The target is a toprim domain-containing protein from Lysinibacillus, possibly just one domain of it. Its site is a helical surface that runs from charged and polar residues to a hydrophobic patch bordered by loops.

Target sequence: MGKIAILAEKPSQARAYADAFKIKQKEKVFIELEPCSTFPEGAVITWAVGHLVELKEPKEYQKEWEKWSLGSLPIIPQKFEDKVVSKMYTQFNAVKKIFSDPQVTMIYNCCDSEREGSNIFYSLLKMTKVNKPVKRLWINSLEVEEIRKGFNNMQGNERDLLMYQEAKTRQISDWLVGMSATR

Starting binder, a 67-residue minibinder that meets the site with two helices: SLKELKIESYKRTAEHFEELIKKAKKTIASFGDDDDKEHKQRQINLLKYLEKQYNKHKNKYDYLMSQ

A model of the two together, with the target as the first chain:
């Protein structure tokens, strides 16, 4: 039984989660919770600020894809890859450090309960290269009692992974359509 | 159930690709002999990708519906 890492989709959501419990310390890029019945070894809450990662540009796969040519457009790599948004490295590094902490044994996806929240979380998790168990928070409001109830009833991530796959597929198709329309 | 969620997700995703395929086919059909052949080829390659994705999700949907 170890410390829990919690990812919120944005700072305001992270603050709402933290306020439902006893805060041990509050820092620029994370909030730590005191141990309690819900988190026997404590928890660390961190957050995204929208998307911390984004799809690579064509030139980041192959240099010759920087300019349009026959047979290279639309740009369709064998695998689509993400990158860290350049101005978001501070928050990304904080997330990676927290997720990688040996005391953290499980990660909670606490982003918004929609497909985009699943995409934000799993795209980020994949970029950190951390391989730890994940559970999903499913709540409809930030009322304190709903937050506490939700954290005491965390769900498996099978549904969340399905939502991620759907959202990522749409993200890629929208990106390809946009790139194909560019002059 | 998880199965029901998969069925609905595959259905929505296939429908999304079907819409994109219609748009790509319309765009391709609009090219004349004097138009940019490189731009037309880009749309043809996009169409191939979209059709592959449609078939992938449609086949998964059909399989689950046959269970």
């Amino acid at each position: 039984m170890g410390k829990i890492a919690i990812l919120a989709e944005k700072p305001s959501q992270a603050r709402a989660y933290a306020d439902a419990f006893k805060i041990k310390q509050k820092e620029k890029v994370f909030i730590e919770l005191e141990p309690c019945s819900t988190f026997p070894e404590g928890a660390v809450i961190t957050w995204a600020v929208g998307h911390l990662v984004e799809l690579k540009e064509p030139k980041e796969y192959q240099k010759e894809w920087e300019k349009w040519s026959l047979g290279s457009l639309p740009i369709i790599p064998q695998k689509f890859e993400d990158k860290v948004v350049s101005k978001m490295y501070t928050q990304f590094n904080a997330v990676k450090k927290i997720f990688s902490d040996p005391q953290v044994t499980m990660i909670y996806n606490c982003c918004d309960s929609e497909r985009e929240g699943s995409n934000i979380f799993y795209s980020l998790l994949k970029m950190t290269k951390v391989n730890k168990p994940v559970k999903r928070l499913w709540i409809n409001s930030l009322e304190v009692e709903e937050i506490r109830k939700g954290f005491n009833n965390m769900q498996g991530n099978e549904r969340d992974l399905l939502m991620y796959q759907e959202a990522k597929t749409r993200q890629i198709s929208d990106w390809l359509v946009g790139m194909s329309a560019t002059r | 159930s998880l199965k029901e969620l998969k069925i609905e997700s595959y259905k929505r995703t296939a429908e999304h690709f079907e819409e994109l395929i219609k748009k790509a086919k319309k765009t391709i059909a609009s090219f004349g002999d004097d138009d940019d052949k490189e731009h037309k080829q880009r749309q043809i390659n996009l169409l191939k990708y979209l059709e592959k994705q449609y078939n992938k999700h449609k086949n998964k949907y059909d399989y689950l519906m046959s269970q």

All structures and outcomes here are computed predictions, not laboratory measurements. Each step mutates the template, meaning the best design so far.

## Step 1: Positions 2, 12 and 16

In the binder's first helix, Leu2 touches target Glu158, Arg12 forms a salt bridge with Glu166 near Arg115, and His16 contacts Arg170 and hydrogen-bonds to Ser173. What happens with glycine, lysine and glutamate in their respective places?

Result: The mutations are predicted to be very damaging, and the binder cannot be reliably placed. Glycine may loosen the helix, and target Asp174 may repel the glutamate.

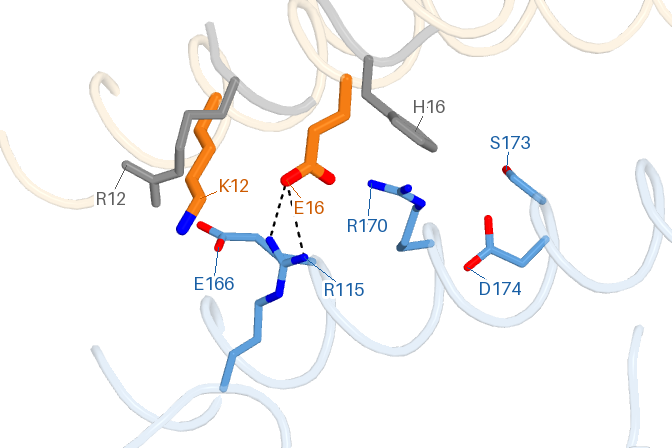
Glutamate for His16 and lysine for Arg12 near target Arg115, Glu166, Arg170 and Ser173, with old side chains gray, new ones orange and target residues blue. In every panel, a dashed line is a polar contact in that particular model; the text goes by what most predictions agree on, which may be fewer bonds.

## Step 2: Positions 5, 16 and 38

Binder Leu5 rests against target Arg159, His16 against Arg170 and Ser173, and Glu38 against Leu70. How do phenylalanine in place of Leu5, leucine in place of His16 and glutamine in place of Glu38 fare?

Result: The modelled interaction gets weaker, and its geometry becomes uncertain. Leucine cannot make histidine's hydrogen bond, which may contribute.

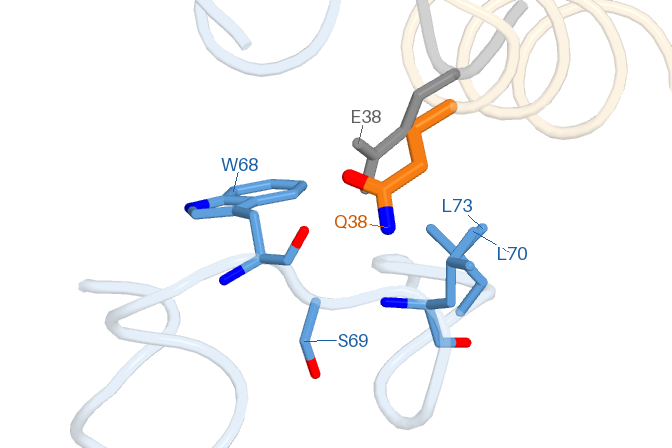
Glutamine in place of Glu38, beside target Trp68, Ser69 and Leu70.

## Step 3: Position 16

What about tyrosine alone in place of His16, the binder's partner for target Arg170 and Ser173?

Result: This is expected to be a stronger binder, and it becomes the template. Tyr16 lies against both residues and hydrogen-bonds to target Asp174 and the Arg170 backbone. A longer aromatic side chain with a polar tip seems to suit this spot.

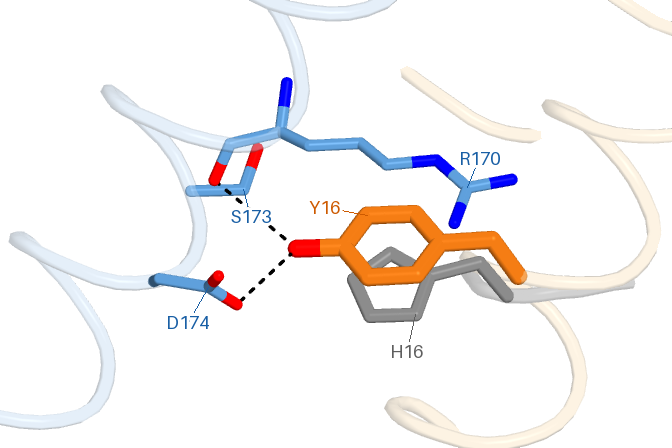
Tyrosine in place of His16, with target Arg170, Ser173 and Asp174.

## Step 4: Positions 46, 53 and 57

In the binder's second helix, Leu46 nestles against target Leu176, Val177 and Ser180, while Gln53 and His57 graze Thr169. What follows from tyrosine, methionine and isoleucine in their respective places?

Result: The modelled interaction gets much weaker, with no dependable pose. Tyrosine may be too bulky for leucine's space, though its effect is not isolated.

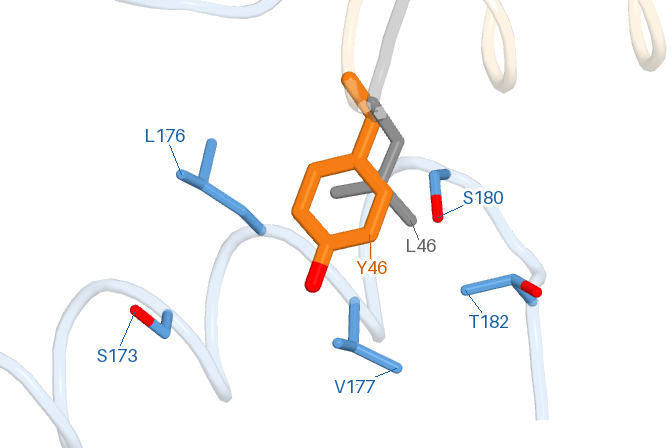
Tyrosine in place of Leu46, near target Leu176, Val177 and Ser180.

## Step 5: Positions 20, 50 and 57

Binder Leu20 brushes target Val177, Leu50 has no lasting target contact, and His57 skims Thr169. What do lysine in place of Leu20, phenylalanine in place of Leu50 and tyrosine in place of His57 do?

Result: The set is predicted to be helpful, and all three mutations carry forward. Lys20 forms a salt bridge with target Asp174 and Phe50 reaches Val177, while Tyr57 stays peripheral. Either new contact could explain the gain.

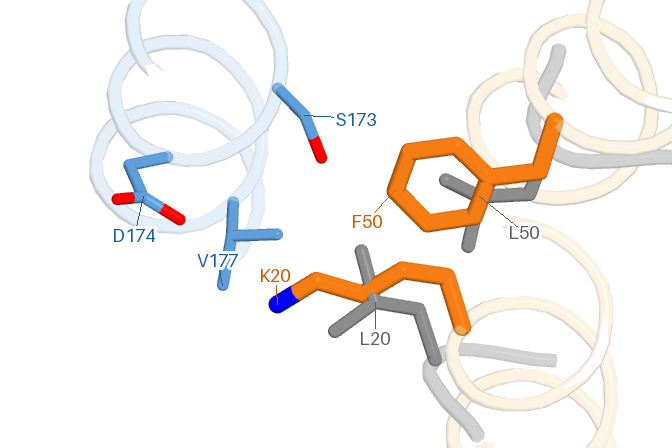
Lysine for Leu20 and phenylalanine for Leu50, with target Ser173, Asp174 and Val177.

## Step 6: Position 23

Binder Lys23 makes no consistent contact with the target. What is the effect of glutamine in its place?

Result: The modelled interaction gets stronger, so Gln23 joins the template. It has no regular partner either, and binder Tyr16 and Lys20 lose their bonds to target Asp174. The contacts do not explain this gain.

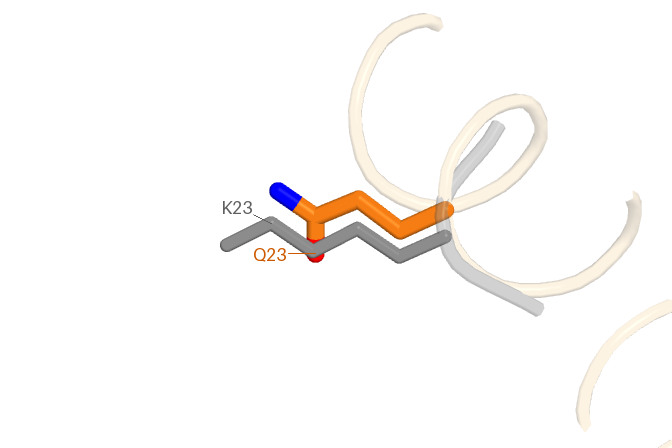
Glutamine in place of Lys23, with no target residue near enough to draw.

## Step 7: Positions 17, 46 and 57

Binder Phe17 leans on target Thr169, which Tyr57 just reaches, and Leu46 covers Leu176 and Val177. How does the design respond to tyrosine in place of Phe17, alanine in place of Leu46 and glutamine in place of Tyr57?

Result: A much weaker binder is expected, and its placement is unclear. Alanine plausibly leaves a gap over the hydrophobic patch.

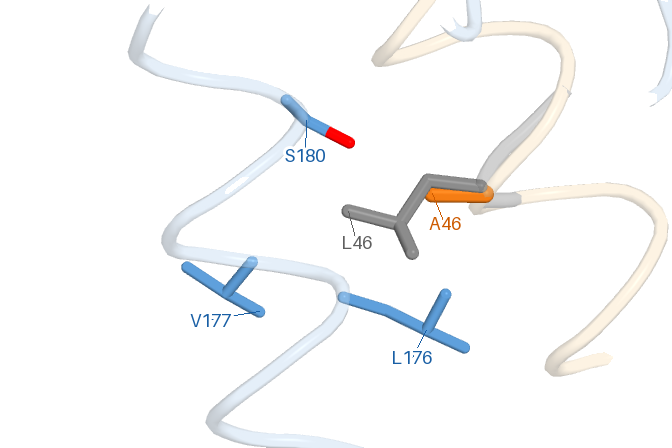
Alanine in place of Leu46, overlaid on the template's pose near target Leu176, Val177 and Ser180.

## Step 8: Positions 9, 42 and 49

Binder Ser9 touches target Leu162 and hydrogen-bonds to Glu166, Arg42 meets Gly71 and bonds to the Ser180 backbone, and Tyr49 sits against Ile76, Phe80 and Leu176. What if histidine, leucine and asparagine take their respective places?

Result: Together they are predicted to be very harmful, leaving no trustworthy pose. Lost hydrogen bonds and lost aromatic packing could both matter.

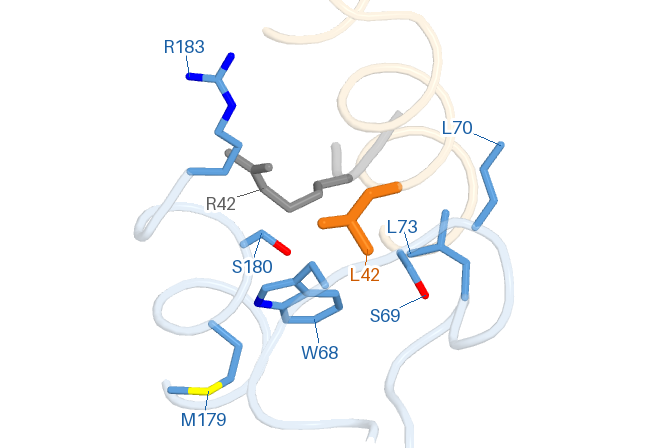
Leucine in place of Arg42, near target Trp68, Leu70 and Ser180.

## Step 9: Positions 16, 38 and 42

Binder Tyr16 engages target Arg170 and Ser173, Glu38 touches Ser69, and Arg42 spans Gly71 and Ser180. What comes of histidine in place of both Tyr16 and Arg42, with isoleucine in place of Glu38?

Result: The combination is predicted to be tolerated, but the template stays. Both histidines make hydrogen bonds, His16 to target Ser173 and His42 to Ser180, while Ile38 and His42 reach target Trp68. New loop contacts may offset losing tyrosine.

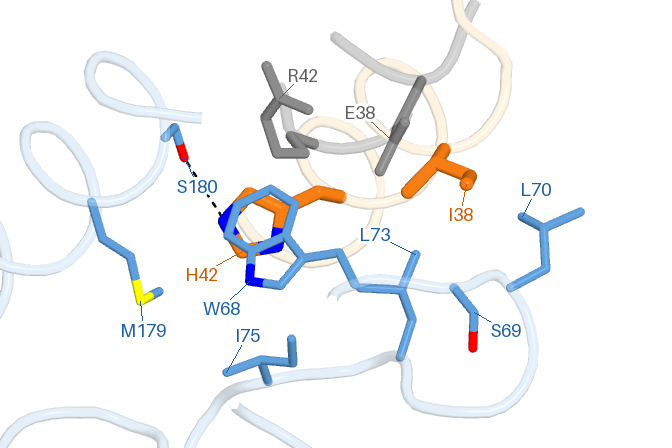
Histidine for Arg42 and isoleucine for Glu38, with target Trp68, Ser69, Leu70 and Ser180.

## Step 10: Positions 16, 42 and 49

Binder Tyr16 bonds to target Ser173 and Arg42 to Ser180, while Tyr49 covers the hydrophobic patch. What about arginine in place of both tyrosines and leucine in place of Arg42?

Result: The modelled interaction gets far weaker, with no clear arrangement. Arginine probably suits neither the hydrophobic patch nor the neighbourhood of target Arg170.

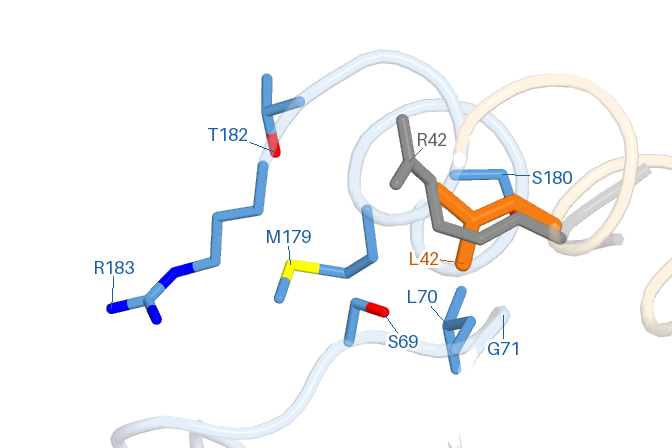
Leucine in place of Arg42, overlaid on the template's pose near target Gly71, Met179 and Ser180.

## Step 11: Positions 9, 15 and 25

Binder Ser9 hydrogen-bonds to target Glu166, whereas Glu15 and Lys25 lack regular target partners. How do valine in place of Ser9, lysine in place of Glu15 and arginine in place of Lys25 fare?

Result: They are predicted to be severely damaging. Val9 touches target Leu162 and Glu166 but loses the hydrogen bond, and binder Arg12 now lies near the similarly charged target Arg170. Both changes may contribute.

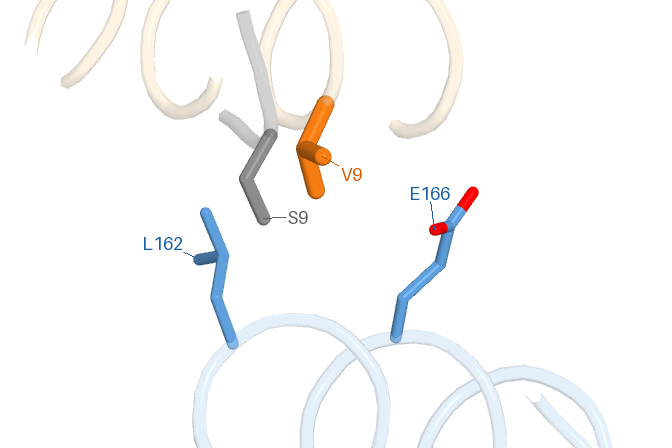
Valine in place of Ser9, with target Leu162 and Glu166.

## Step 12: Position 20

Binder Lys20 now only grazes target Ser173 and Asp174. What happens with the original leucine back in its place?

Result: The reversal is predicted to be harmful. Leu20 skims target Ser173, and binder Tyr16 loses its hydrogen bond there. Lysine's charge may complement Asp174 even without a persistent salt bridge.

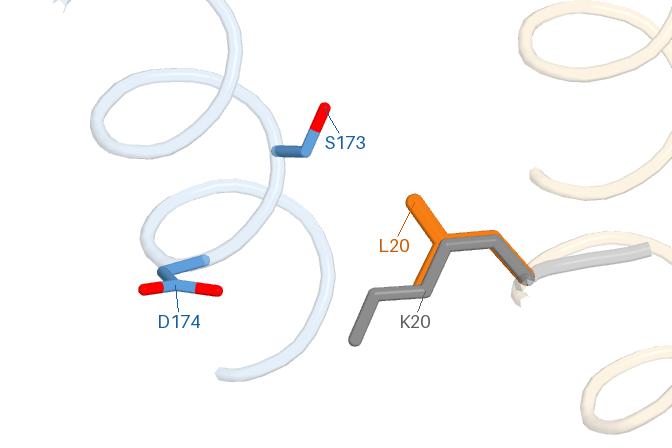
Leucine in place of Lys20, with target Ser173 and Asp174.

## Step 13: Glycine at 43

Binder Gln43 lightly brushes target Ser180. What does glycine in its place do?

Result: The modelled interaction is about unchanged, and the template is kept. Gly43 has no lasting target contact, suggesting that the glutamine adds little.

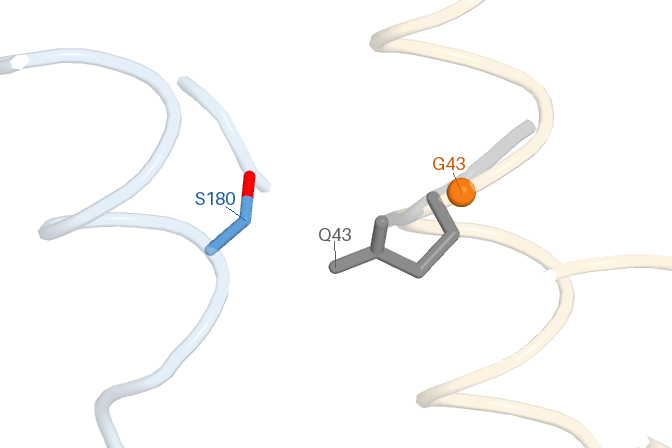
Glycine in place of Gln43, beside target Ser180.

## Step 14: Leucine at 43

And leucine in place of Gln43, next to the same target serine?

Result: It is predicted to be harmless, but is not adopted. Leu43 also just reaches Ser180, consistent with a permissive edge position.

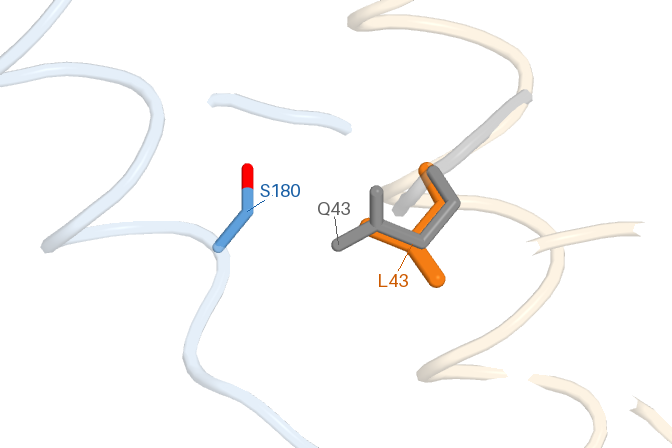
Leucine in place of Gln43, beside target Ser180.

## Step 15: Position 41

Binder Gln41 makes glancing contact with target Gly71. How does arginine in its place compare?

Result: A similar binder is expected, so the template stands. Arg41 finds no stable partner, which may be why its charge matters little.

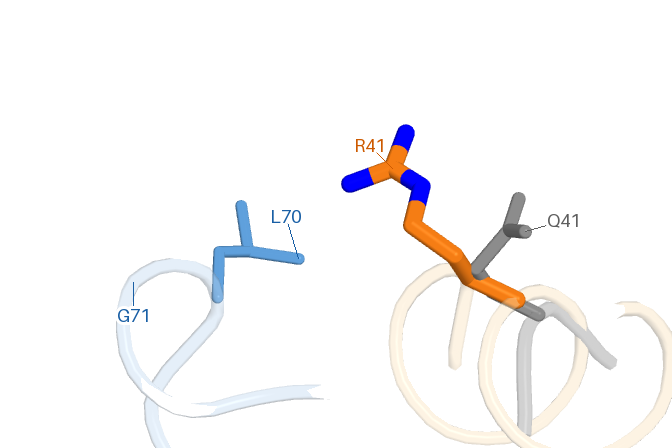
Arginine in place of Gln41, near target Leu70 and Gly71.

## Step 16: Positions 45, 46 and 49

Binder Asn45 skirts the target loop around Leu73, Leu46 covers Leu176 and Val177, and Tyr49 meets Ile76, Phe80 and Leu176. What if threonine, valine and leucine take their respective places?

Result: The modelled interaction gets much weaker. Thr45 grazes target Pro74, Val46 scarcely reaches Leu176 and Ser180, and Leu49 loses Phe80. The smaller side chains probably underfill the hydrophobic patch.

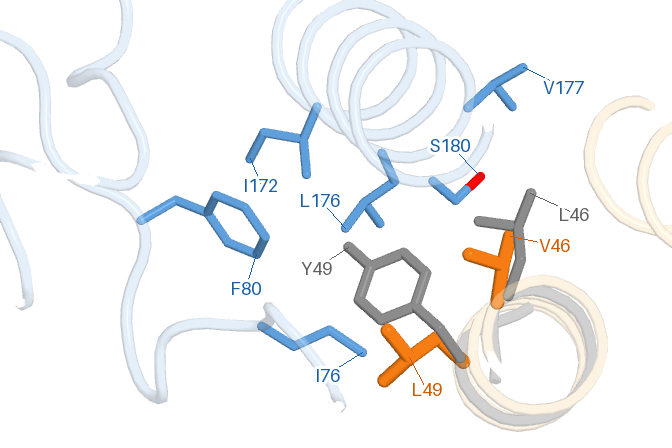
Leucine for Tyr49 and valine for Leu46, with target Ile76, Phe80, Leu176 and Val177.

## What the predictions favor

The best design comes from step 6 and is expected to be a much stronger binder than the start. It carries Tyr16, Lys20, Gln23, Phe50 and Tyr57.

Final sequence: SLKELKIESYKRTAEYFEEKIKQAKKTIASFGDDDDKEHKQRQINLLKYFEKQYNKYKNKYDYLMSQ

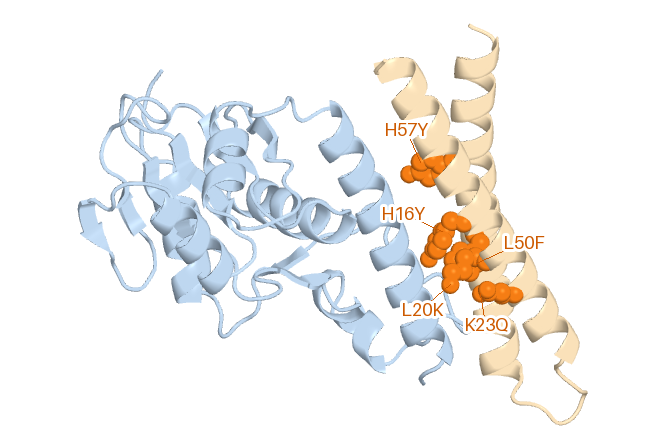
The final complex, with the target pale blue, the binder pale orange and side chains that differ from the start as orange spheres.

Along the binder's first helix, Leu2, Leu5, Lys6 and Phe17 provide packing, while Ser9 and Arg12 pair with target Glu166. The predictions favor tyrosine at 16, against target Arg170 and Ser173, lysine over leucine at 20, and, for unclear reasons, glutamine over lysine at 23. Single mutations support these three choices.

On the second helix, they favor a hydrogen-bonding side chain at 42 for target Ser180, leucine at 46 for Leu176 and Val177, and a large aromatic at 49 for Ile76 and Phe80. Binder positions 41 and 43 appear permissive. Judging only from combined mutations, the predictions argue against losing the hydroxyl at 9, placing a full charge at 16, resizing Leu46, or putting a smaller or charged residue at 49.